Scientist: What kind of surface does the binder cover on this target?

Colleague: The target is an MmcB family DNA repair protein, and the site spans helices, strands and loops. It is rich in aromatic and aliphatic side chains, with lysines and asparagines among them. All the structures and outcomes we discuss are computed for the binding interface, not measured.

Scientist: The target sequence is: MKTDLTRQAEKCLWHYTNKMGVFGCFEVTIGWFGKERVDFMTYSTDNTIRCYEIKVTMADLKSSAKQTFLGDYNYLVVTNELWEKIQANPDLKWKYSNQGILIFSELRHNLGITSVKKAKKQNVTLGTRATVLESMVRSLNREVEKFYKVKPFWGLSEEAK

The starting design, a 73-residue minibinder, is: HDEDMTEEDIRESMYENAILFTIVLLLRQGMLSREELRRILPLLRAMAKKTKDPNVRRMAEKLIRQVEAMLAS

This is the structural model for those sequences.
Amino acid sequence: MKTDLTRQAEKCLWHYTNKMGVFGCFEVTIGWFGKERVDFMTYSTDNTIRCYEIKVTMADLKSSAKQTFLGDYNYLVVTNELWEKIQANPDLKWKYSNQGILIFSELRHNLGITSVKKAKKQNVTLGTRATVLESMVRSLNREVEKFYKVKPFWGLSEEAK
Amino acid sequence: HDEDMTEEDIRESMYENAILFTIVLLLRQGMLSREELRRILPLLRAMAKKTKDPNVRRMAEKLIRQVEAMLAS
């Protein structure tokens, strides 16, 4: 079950990234084996892939678990408090040296994000790009299926009236 | 106001964007016949009319123009 802070970060990310020609998906499972999951990922019509990882505790920042940074640009999405702790810790600064830093608002009615560090561009091979795009299609199909069960698009709206 | 979007509004936009993403990929790969292009126009027009998300509307309108241009050639 997601925390309220994690849900707030997700709302801020959607608001920040929802633009014409930018397609976002939460909790993208990478590849057929499903061992890696990206918290949020976007694809732009200019062929740019961006990956976002939400970190809300120091334990998340210090974890030795593999980070799924597969995009052309990759980001941490953190609170201001955690950003200050990263800046004060040389090991964490080095660990996240290539990722952009986005600070999300903890206020429920404020969906703002502040970019405080730019992401470095990463080379993404054609094979990885194909895998990521296939993974996004599969994950978006799962989200469409979930939404359709709650709010059927074509059949039940007509029948309900 | 974007700041007032409900969780349901966000999910609806994600649903619409999933459809648009699939169409963009199919168009980019040249995988749609002329007949299939004609069949997606009503879908795109309905989406542009019904959507509450201005970014979905603008993207759908762009795709409509692109498909119409492809059919005219």

How does it sit on the target?

Colleague: It has three helices, but the prediction cannot place it reliably. Each trial is compared with the parent sequence, meaning the best design so far, and every change is to the binder.

Scientist: What verdict would you give Leu20→Lys, in helix 1?

Colleague: Unfavourable; predicted binding goes down, and the change is dropped. It puts a charge in place of a hydrophobic side chain, but neither version has a trustworthy placement, so no contact explains the loss.

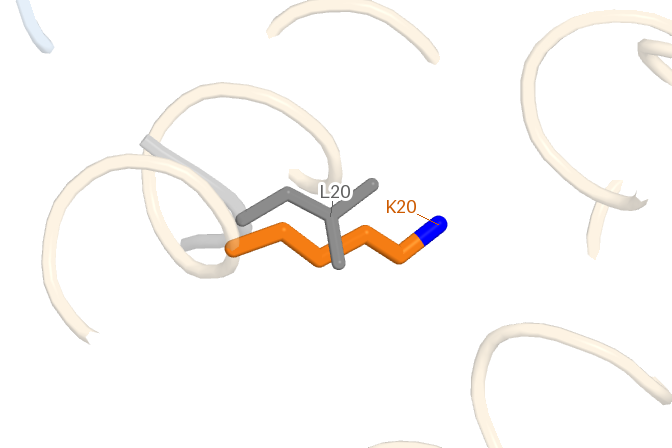
Leu20→Lys, with the old binder laid onto the new pose, the old side chain gray and the new one orange; target residues are blue in close-ups, though none is near enough here. Each close-up shows one of several predicted models, with close polar atoms joined by dashes; only those that persist from model to model count as bonds in the text.

Scientist: How would you describe the impact of Ala46→Glu, in helix 2?

Colleague: Negligible, most likely, in the prediction. The binder's position is uncertain with either the small methyl group or the longer acid, and Ala46 stays.

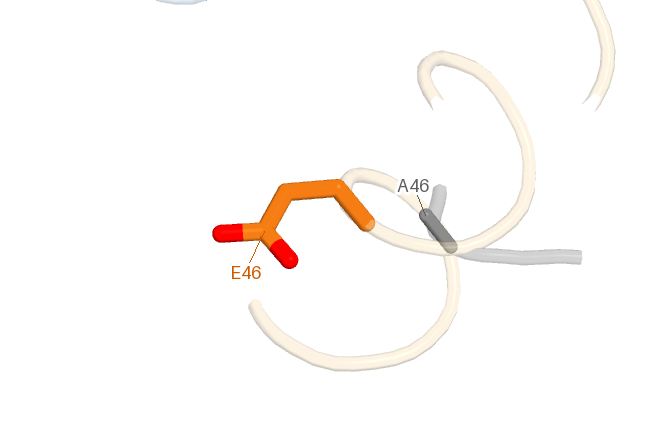
Ala46→Glu, with no target residue near enough to draw.

Scientist: What does Glu12→Arg, in helix 1, do to binding strength?

Colleague: Predicted strength is essentially unaffected. Reversing the charge leaves the binder without a settled position, and the parent sequence stands.

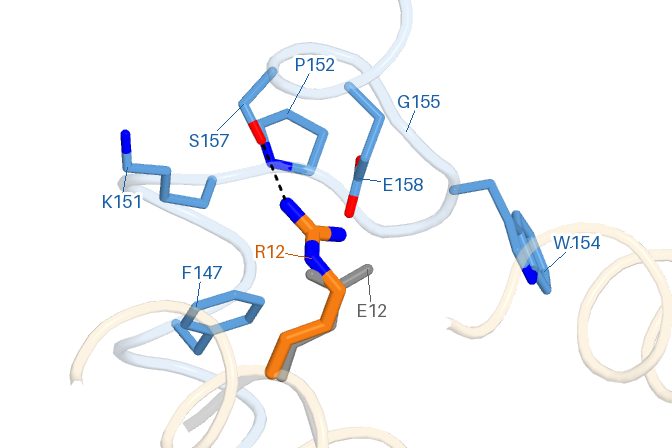
Glu12→Arg, with target residues including Phe147, Lys151 and Trp154.

Scientist: Does Glu12→Met cost us anything?

Colleague: No cost; computed binding holds. A flexible, uncharged side chain does no more to place the binder than either charge does, so Glu12 remains.

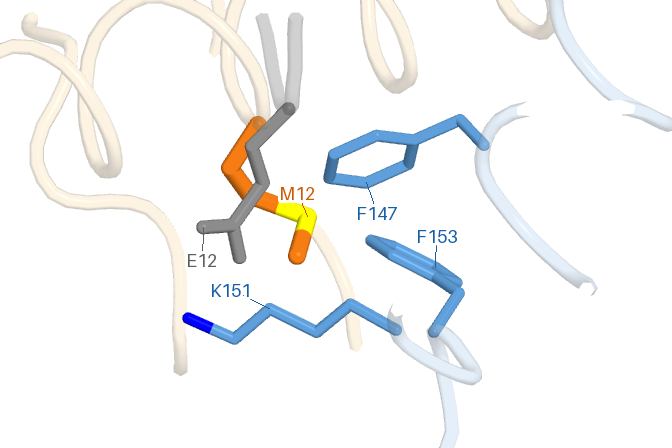
Glu12→Met, with target Phe147, Lys151 and Phe153.

Scientist: Would Asp2→Ser, in the opening loop, and Val24→Ala, in helix 1, help or hurt together?

Colleague: They are predicted to hurt, and both are discarded. One removes a charge and the other trims a hydrophobic side chain. There are no dependable contacts before or after, and I cannot separate their effects.

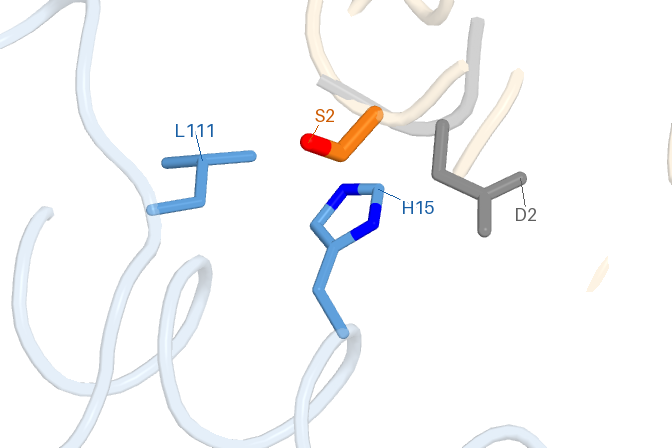
Asp2→Ser, with target His15 and Leu111.

Scientist: What is your verdict on Asp2→Asn?

Colleague: Neutral; modelled binding is flat. The amide keeps roughly the shape of aspartate without its charge, but the docking stays unresolved. The parent sequence keeps Asp2.

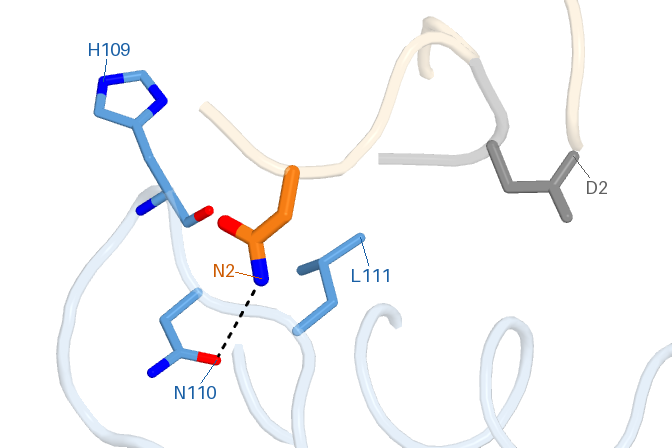
Asp2→Asn, with the old binder laid onto the new pose, and target His109, Asn110 and Leu111.

Scientist: How would you describe Ala18→Arg in helix 1, combined with Lys62→Arg in helix 3?

Colleague: Negative for predicted binding, most likely, so neither is kept. The first adds bulk and charge, while the second exchanges one basic group for another. Without a credible arrangement for either complex, the blame cannot be assigned.

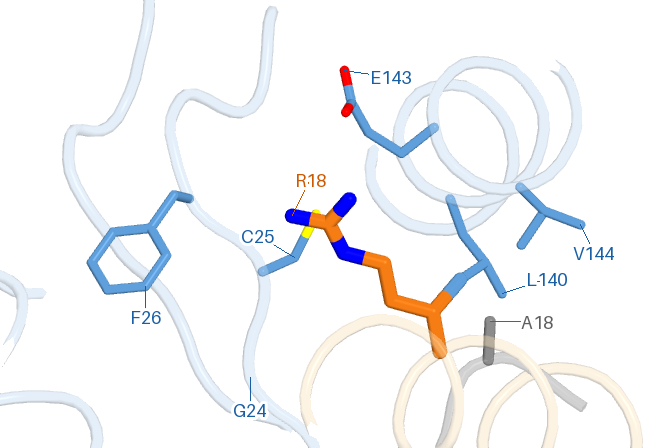
Ala18→Arg, with target residues including Phe26, Leu140 and Val144.

Scientist: What is the impact of Arg11→Glu with Leu20→Phe, both in helix 1?

Colleague: Computed binding strength decreases, and the pair is set aside. A charge reversal comes with a larger, aromatic side chain. Both trials replacing Leu20 lose ground, which may mean leucine suits that position, but this one has a second change and no reliable contacts to consult.

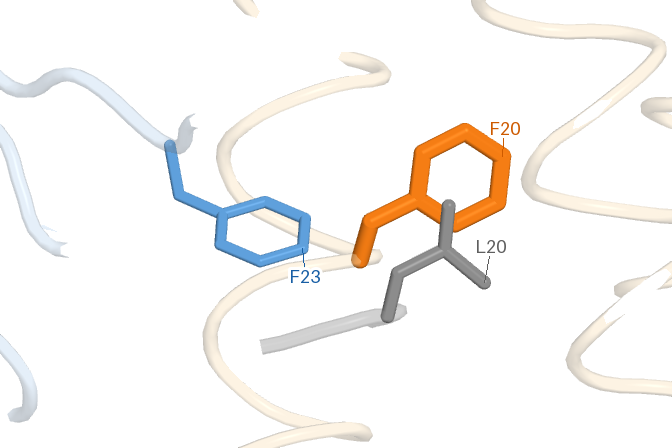
Leu20→Phe, with target Phe23.

Scientist: Do Ser13→Trp in helix 1 and Met59→Tyr in helix 3 cost us anything?

Colleague: Yes, some predicted binding is lost, and the parent sequence stands. The binder is no more clearly placed with these large rings than without them, so the cause remains open.

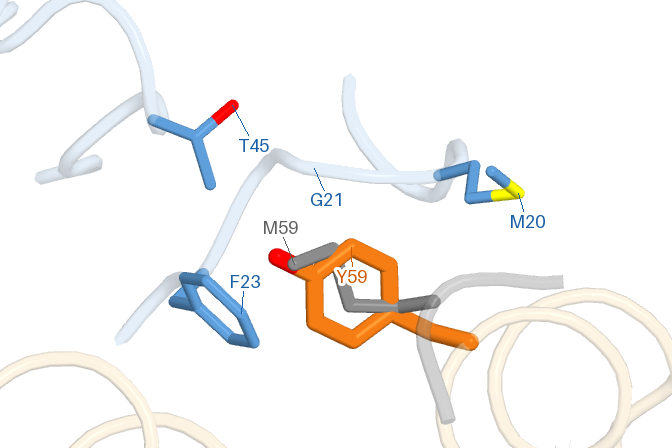
Met59→Tyr, with target Met20, Gly21, Phe23 and Thr45.

Scientist: Would Asp53→Asn, in the loop between helices 2 and 3, help or hurt?

Colleague: Help, according to the prediction, and this design becomes the parent sequence. The previously unplaced binder now takes a defined position, with its Asn53 hydrogen bonding to target Asn18. An amide can donate a hydrogen bond as well as accept one, whereas charged aspartate only accepts. That versatility, or simply losing the charge, may suit this target loop.

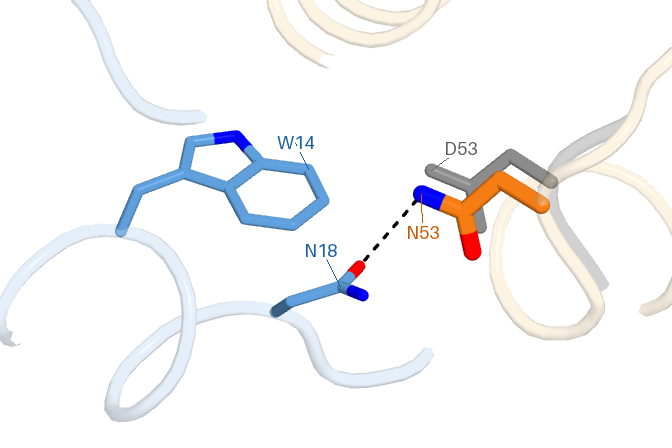
Asp53→Asn, with target Trp14 and Asn18.

Scientist: What verdict would you give Ala18→Leu, in helix 1?

Colleague: Strongly unfavourable; predicted binding goes far down, so alanine stays. In the parent sequence Ala18 rests against target Leu140, and with leucine the binder loses its defined position. I infer that there is room only for a small side chain, which also fits the earlier loss involving arginine here. A hydrophobic neighbour does not always welcome more hydrophobic bulk.

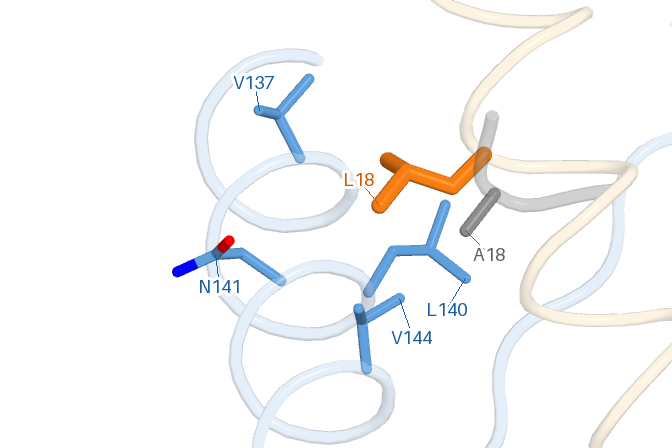
Ala18→Leu, with target Val137, Leu140, Asn141 and Val144.

Scientist: How would you describe the impact of Lys50→His, in helix 2?

Colleague: Most likely negligible for modelled binding. Neither lysine nor histidine makes a lasting contact with the target, which probably explains the indifference. Lys50 is retained.

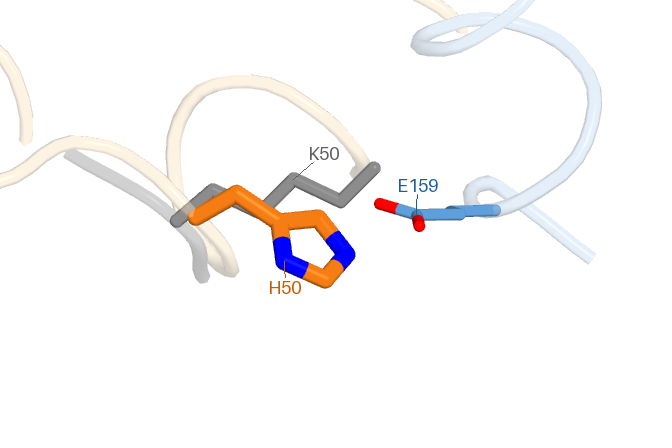
Lys50→His, with target Glu159.

Scientist: What do Glu12→Asp in helix 1 and Arg58→Lys in helix 3 do to binding strength?

Colleague: Predicted strength is about the same. Either acid at binder position 12 lies against target Phe147 and forms a salt bridge with target Lys151. Either base at position 58 leans on target Met20. Preserving the charges and contacts seems to preserve the result, and neither change is carried forward.

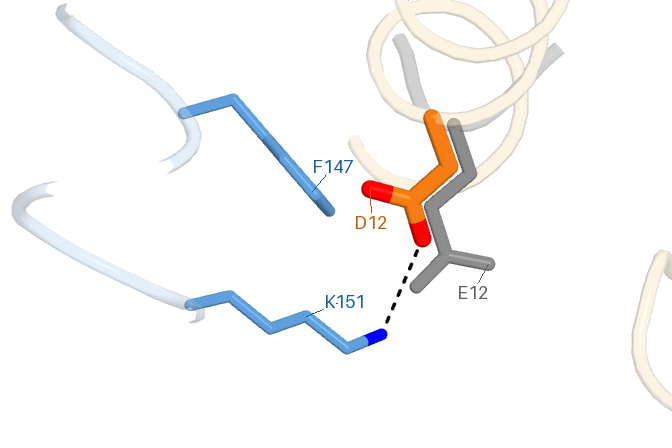
Glu12→Asp, with target Phe147 and Lys151.

Scientist: Is there a cost to Glu7→Tyr in helix 1 with Arg58→Met in helix 3?

Colleague: Yes, computed binding falls, and both are dropped. In the parent sequence, Glu7 lies along target Lys11 and forms a salt bridge with it, while Arg58 touches target Met20. Afterwards the binder cannot be placed with confidence. Tyrosine cannot supply that salt bridge, which is a plausible reason, but the change at 58 could matter too.

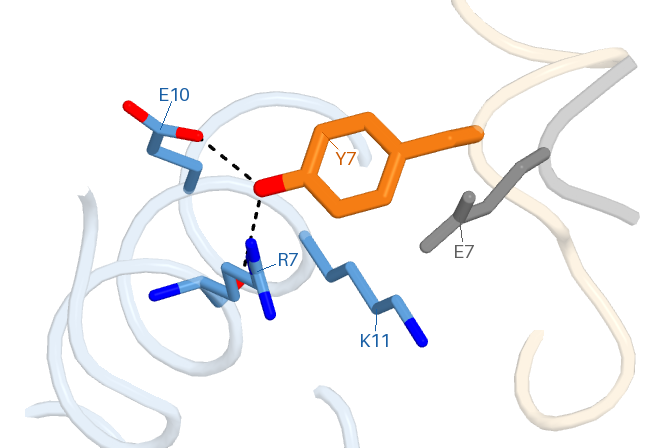
Glu7→Tyr, with target Arg7, Glu10 and Lys11.

Scientist: Would Tyr15→Ala with Thr22→Phe, both in helix 1, help or hurt?

Colleague: Help, by a large predicted margin, and both enter the parent sequence. Binder Tyr15 contacts target Val144 and Phe147, and of those Ala15 keeps Phe147. Binder Thr22 has no consistent partner, whereas Phe22 reaches target Val137, Leu140 and Asn141. Elsewhere, binder Ser13 loses its contact with target Trp14.

In effect, an aromatic ring moves two turns along the same helix face. It may cover hydrophobic surface that threonine cannot reach, while alanine may ease the fit against the target helix. Neither change is tried alone, so the credit belongs to the pair.

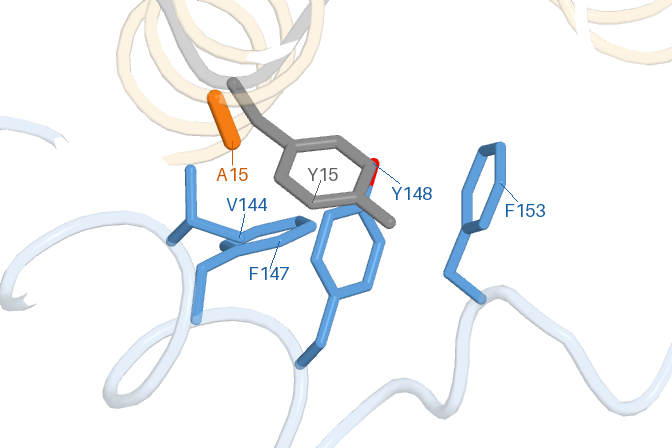
Tyr15→Ala, with target Val144, Phe147, Tyr148 and Phe153.

Scientist: What is your verdict on Glu7→Asp with Arg28→Glu, at opposite ends of helix 1?

Colleague: Favourable; predicted binding goes up, and both are carried forward. The shorter Asp7 keeps the salt bridge to target Lys11 but no longer nestles against it. Glu28 keeps a hydrogen bond to target Tyr43, giving up arginine's packing against target Thr45 and its hydrogen bond to that residue's backbone.

Elsewhere, binder Ile10 gains contact with target Lys11, and binder Arg11 with target Phe147. Binder Asp2 loses a hydrogen bond to target Asn18, and binder Met59 leaves target Gly21. The helix may be seated a little differently, but these mixed gains and losses do not clearly explain the improvement or single out either change.

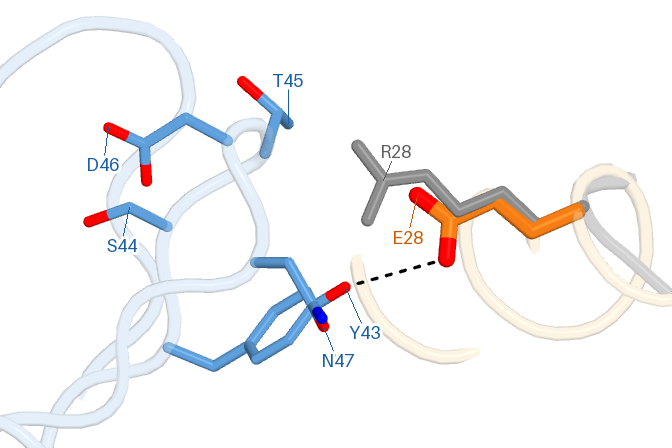
Arg28→Glu, with target residues including Tyr43, Ser44 and Thr45.

Scientist: How would you describe the impact of Met47→Ile, in helix 2?

Colleague: Negligible, most likely, as computed. Neither hydrophobic side chain engages the target consistently. A hydrogen bond appears between binder Asn17 and the backbone of target Val22, but brings no clear benefit, so Met47 stays.

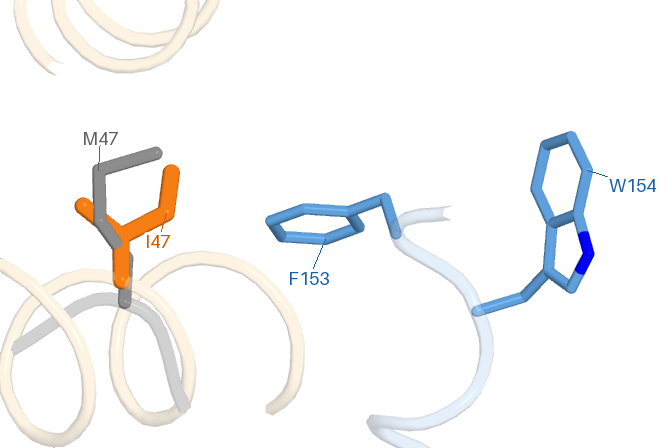
Met47→Ile, with target Phe153 and Trp154.

Scientist: What is the impact of Lys50→His in helix 2 together with Lys62→Tyr in helix 3?

Colleague: Predicted binding strength decreases, and neither is kept. Position 50 still has no regular partner, and Tyr62 touches target Met20 as Lys62 does. The losses lie elsewhere: binder Ala15 parts from target Tyr148, and binder Leu43 from target Phe153. Since Lys50→His alone is neutral in an earlier parent sequence, Lys62→Tyr is the likelier cause, perhaps by shifting how the binder sits.

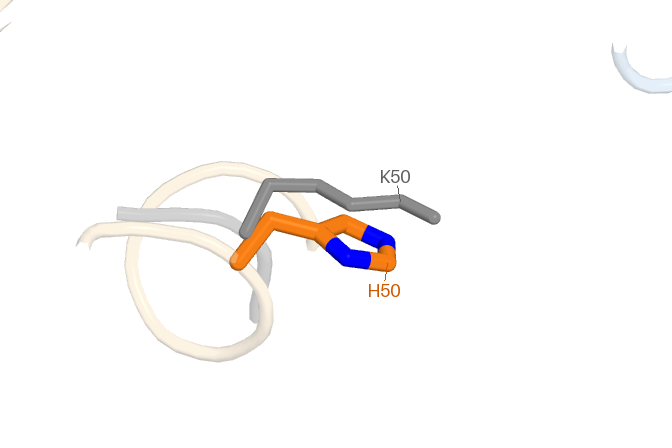
Lys50→His, with no target residue near enough to draw.

Scientist: Which design comes out best overall?

Colleague: The one carrying Glu7→Asp, Tyr15→Ala, Thr22→Phe, Arg28→Glu and Asp53→Asn. It is predicted to bind far better than the start, with a confidently modelled interface.

Its sequence is: HDEDMTDEDIRESMAENAILFFIVLLLEQGMLSREELRRILPLLRAMAKKTKNPNVRRMAEKLIRQVEAMLAS

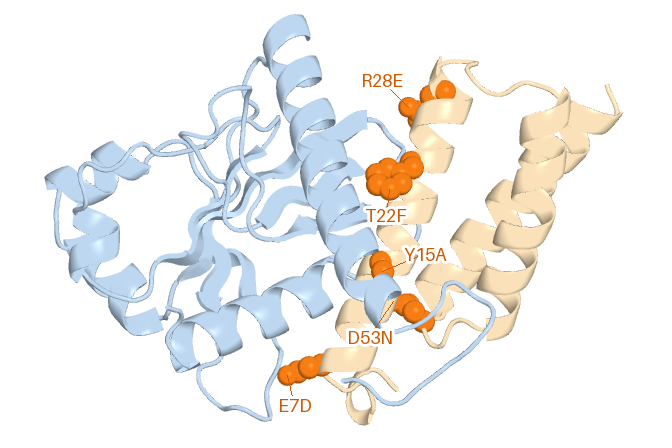
The whole final complex, with the target pale blue, the binder pale orange and the side chains that differ from the start as orange spheres.

Scientist: So what does this target want from a binder?

Colleague: The predictions favour a hydrophobic face on helix 1, with large and small side chains in particular places. Binder Phe21 sits among target Phe23, Tyr43, Leu133, Met136, Val137 and Leu140, and binder Phe22 extends that patch to Asn141. Alanine is favoured at 18, against target Leu140, and at 15 when paired with Phe22, where it finally meets target Phe147 and Tyr148. Binder Leu20 and Val24 cover target Phe23, while Ile10 and Met14 meet target Trp14. Binder Ile19, joined by Leu43 from helix 2, reaches target Phe153. Several of these, including Phe21, are never varied, so their role rests on the modelled structure alone.

Around that face, the predictions favour matched polar groups: acids at binder positions 7 and 12 opposite target Lys11 and Lys151, and a hydrogen bonding partner at 28 for target Tyr43. Asparagine at 53, facing target Asn18, is the only change with a predicted benefit shown on its own. Nearby, binder Asn55 hydrogen bonds to the same target loop, and Arg58, Met59 and Lys62 gather around target Met20.

The predictions argue most clearly against extra bulk at binder position 18, and also against lysine at 20. With less certainty, because the changes come in pairs, they discourage giving up the acid at 7 or placing tyrosine at 62.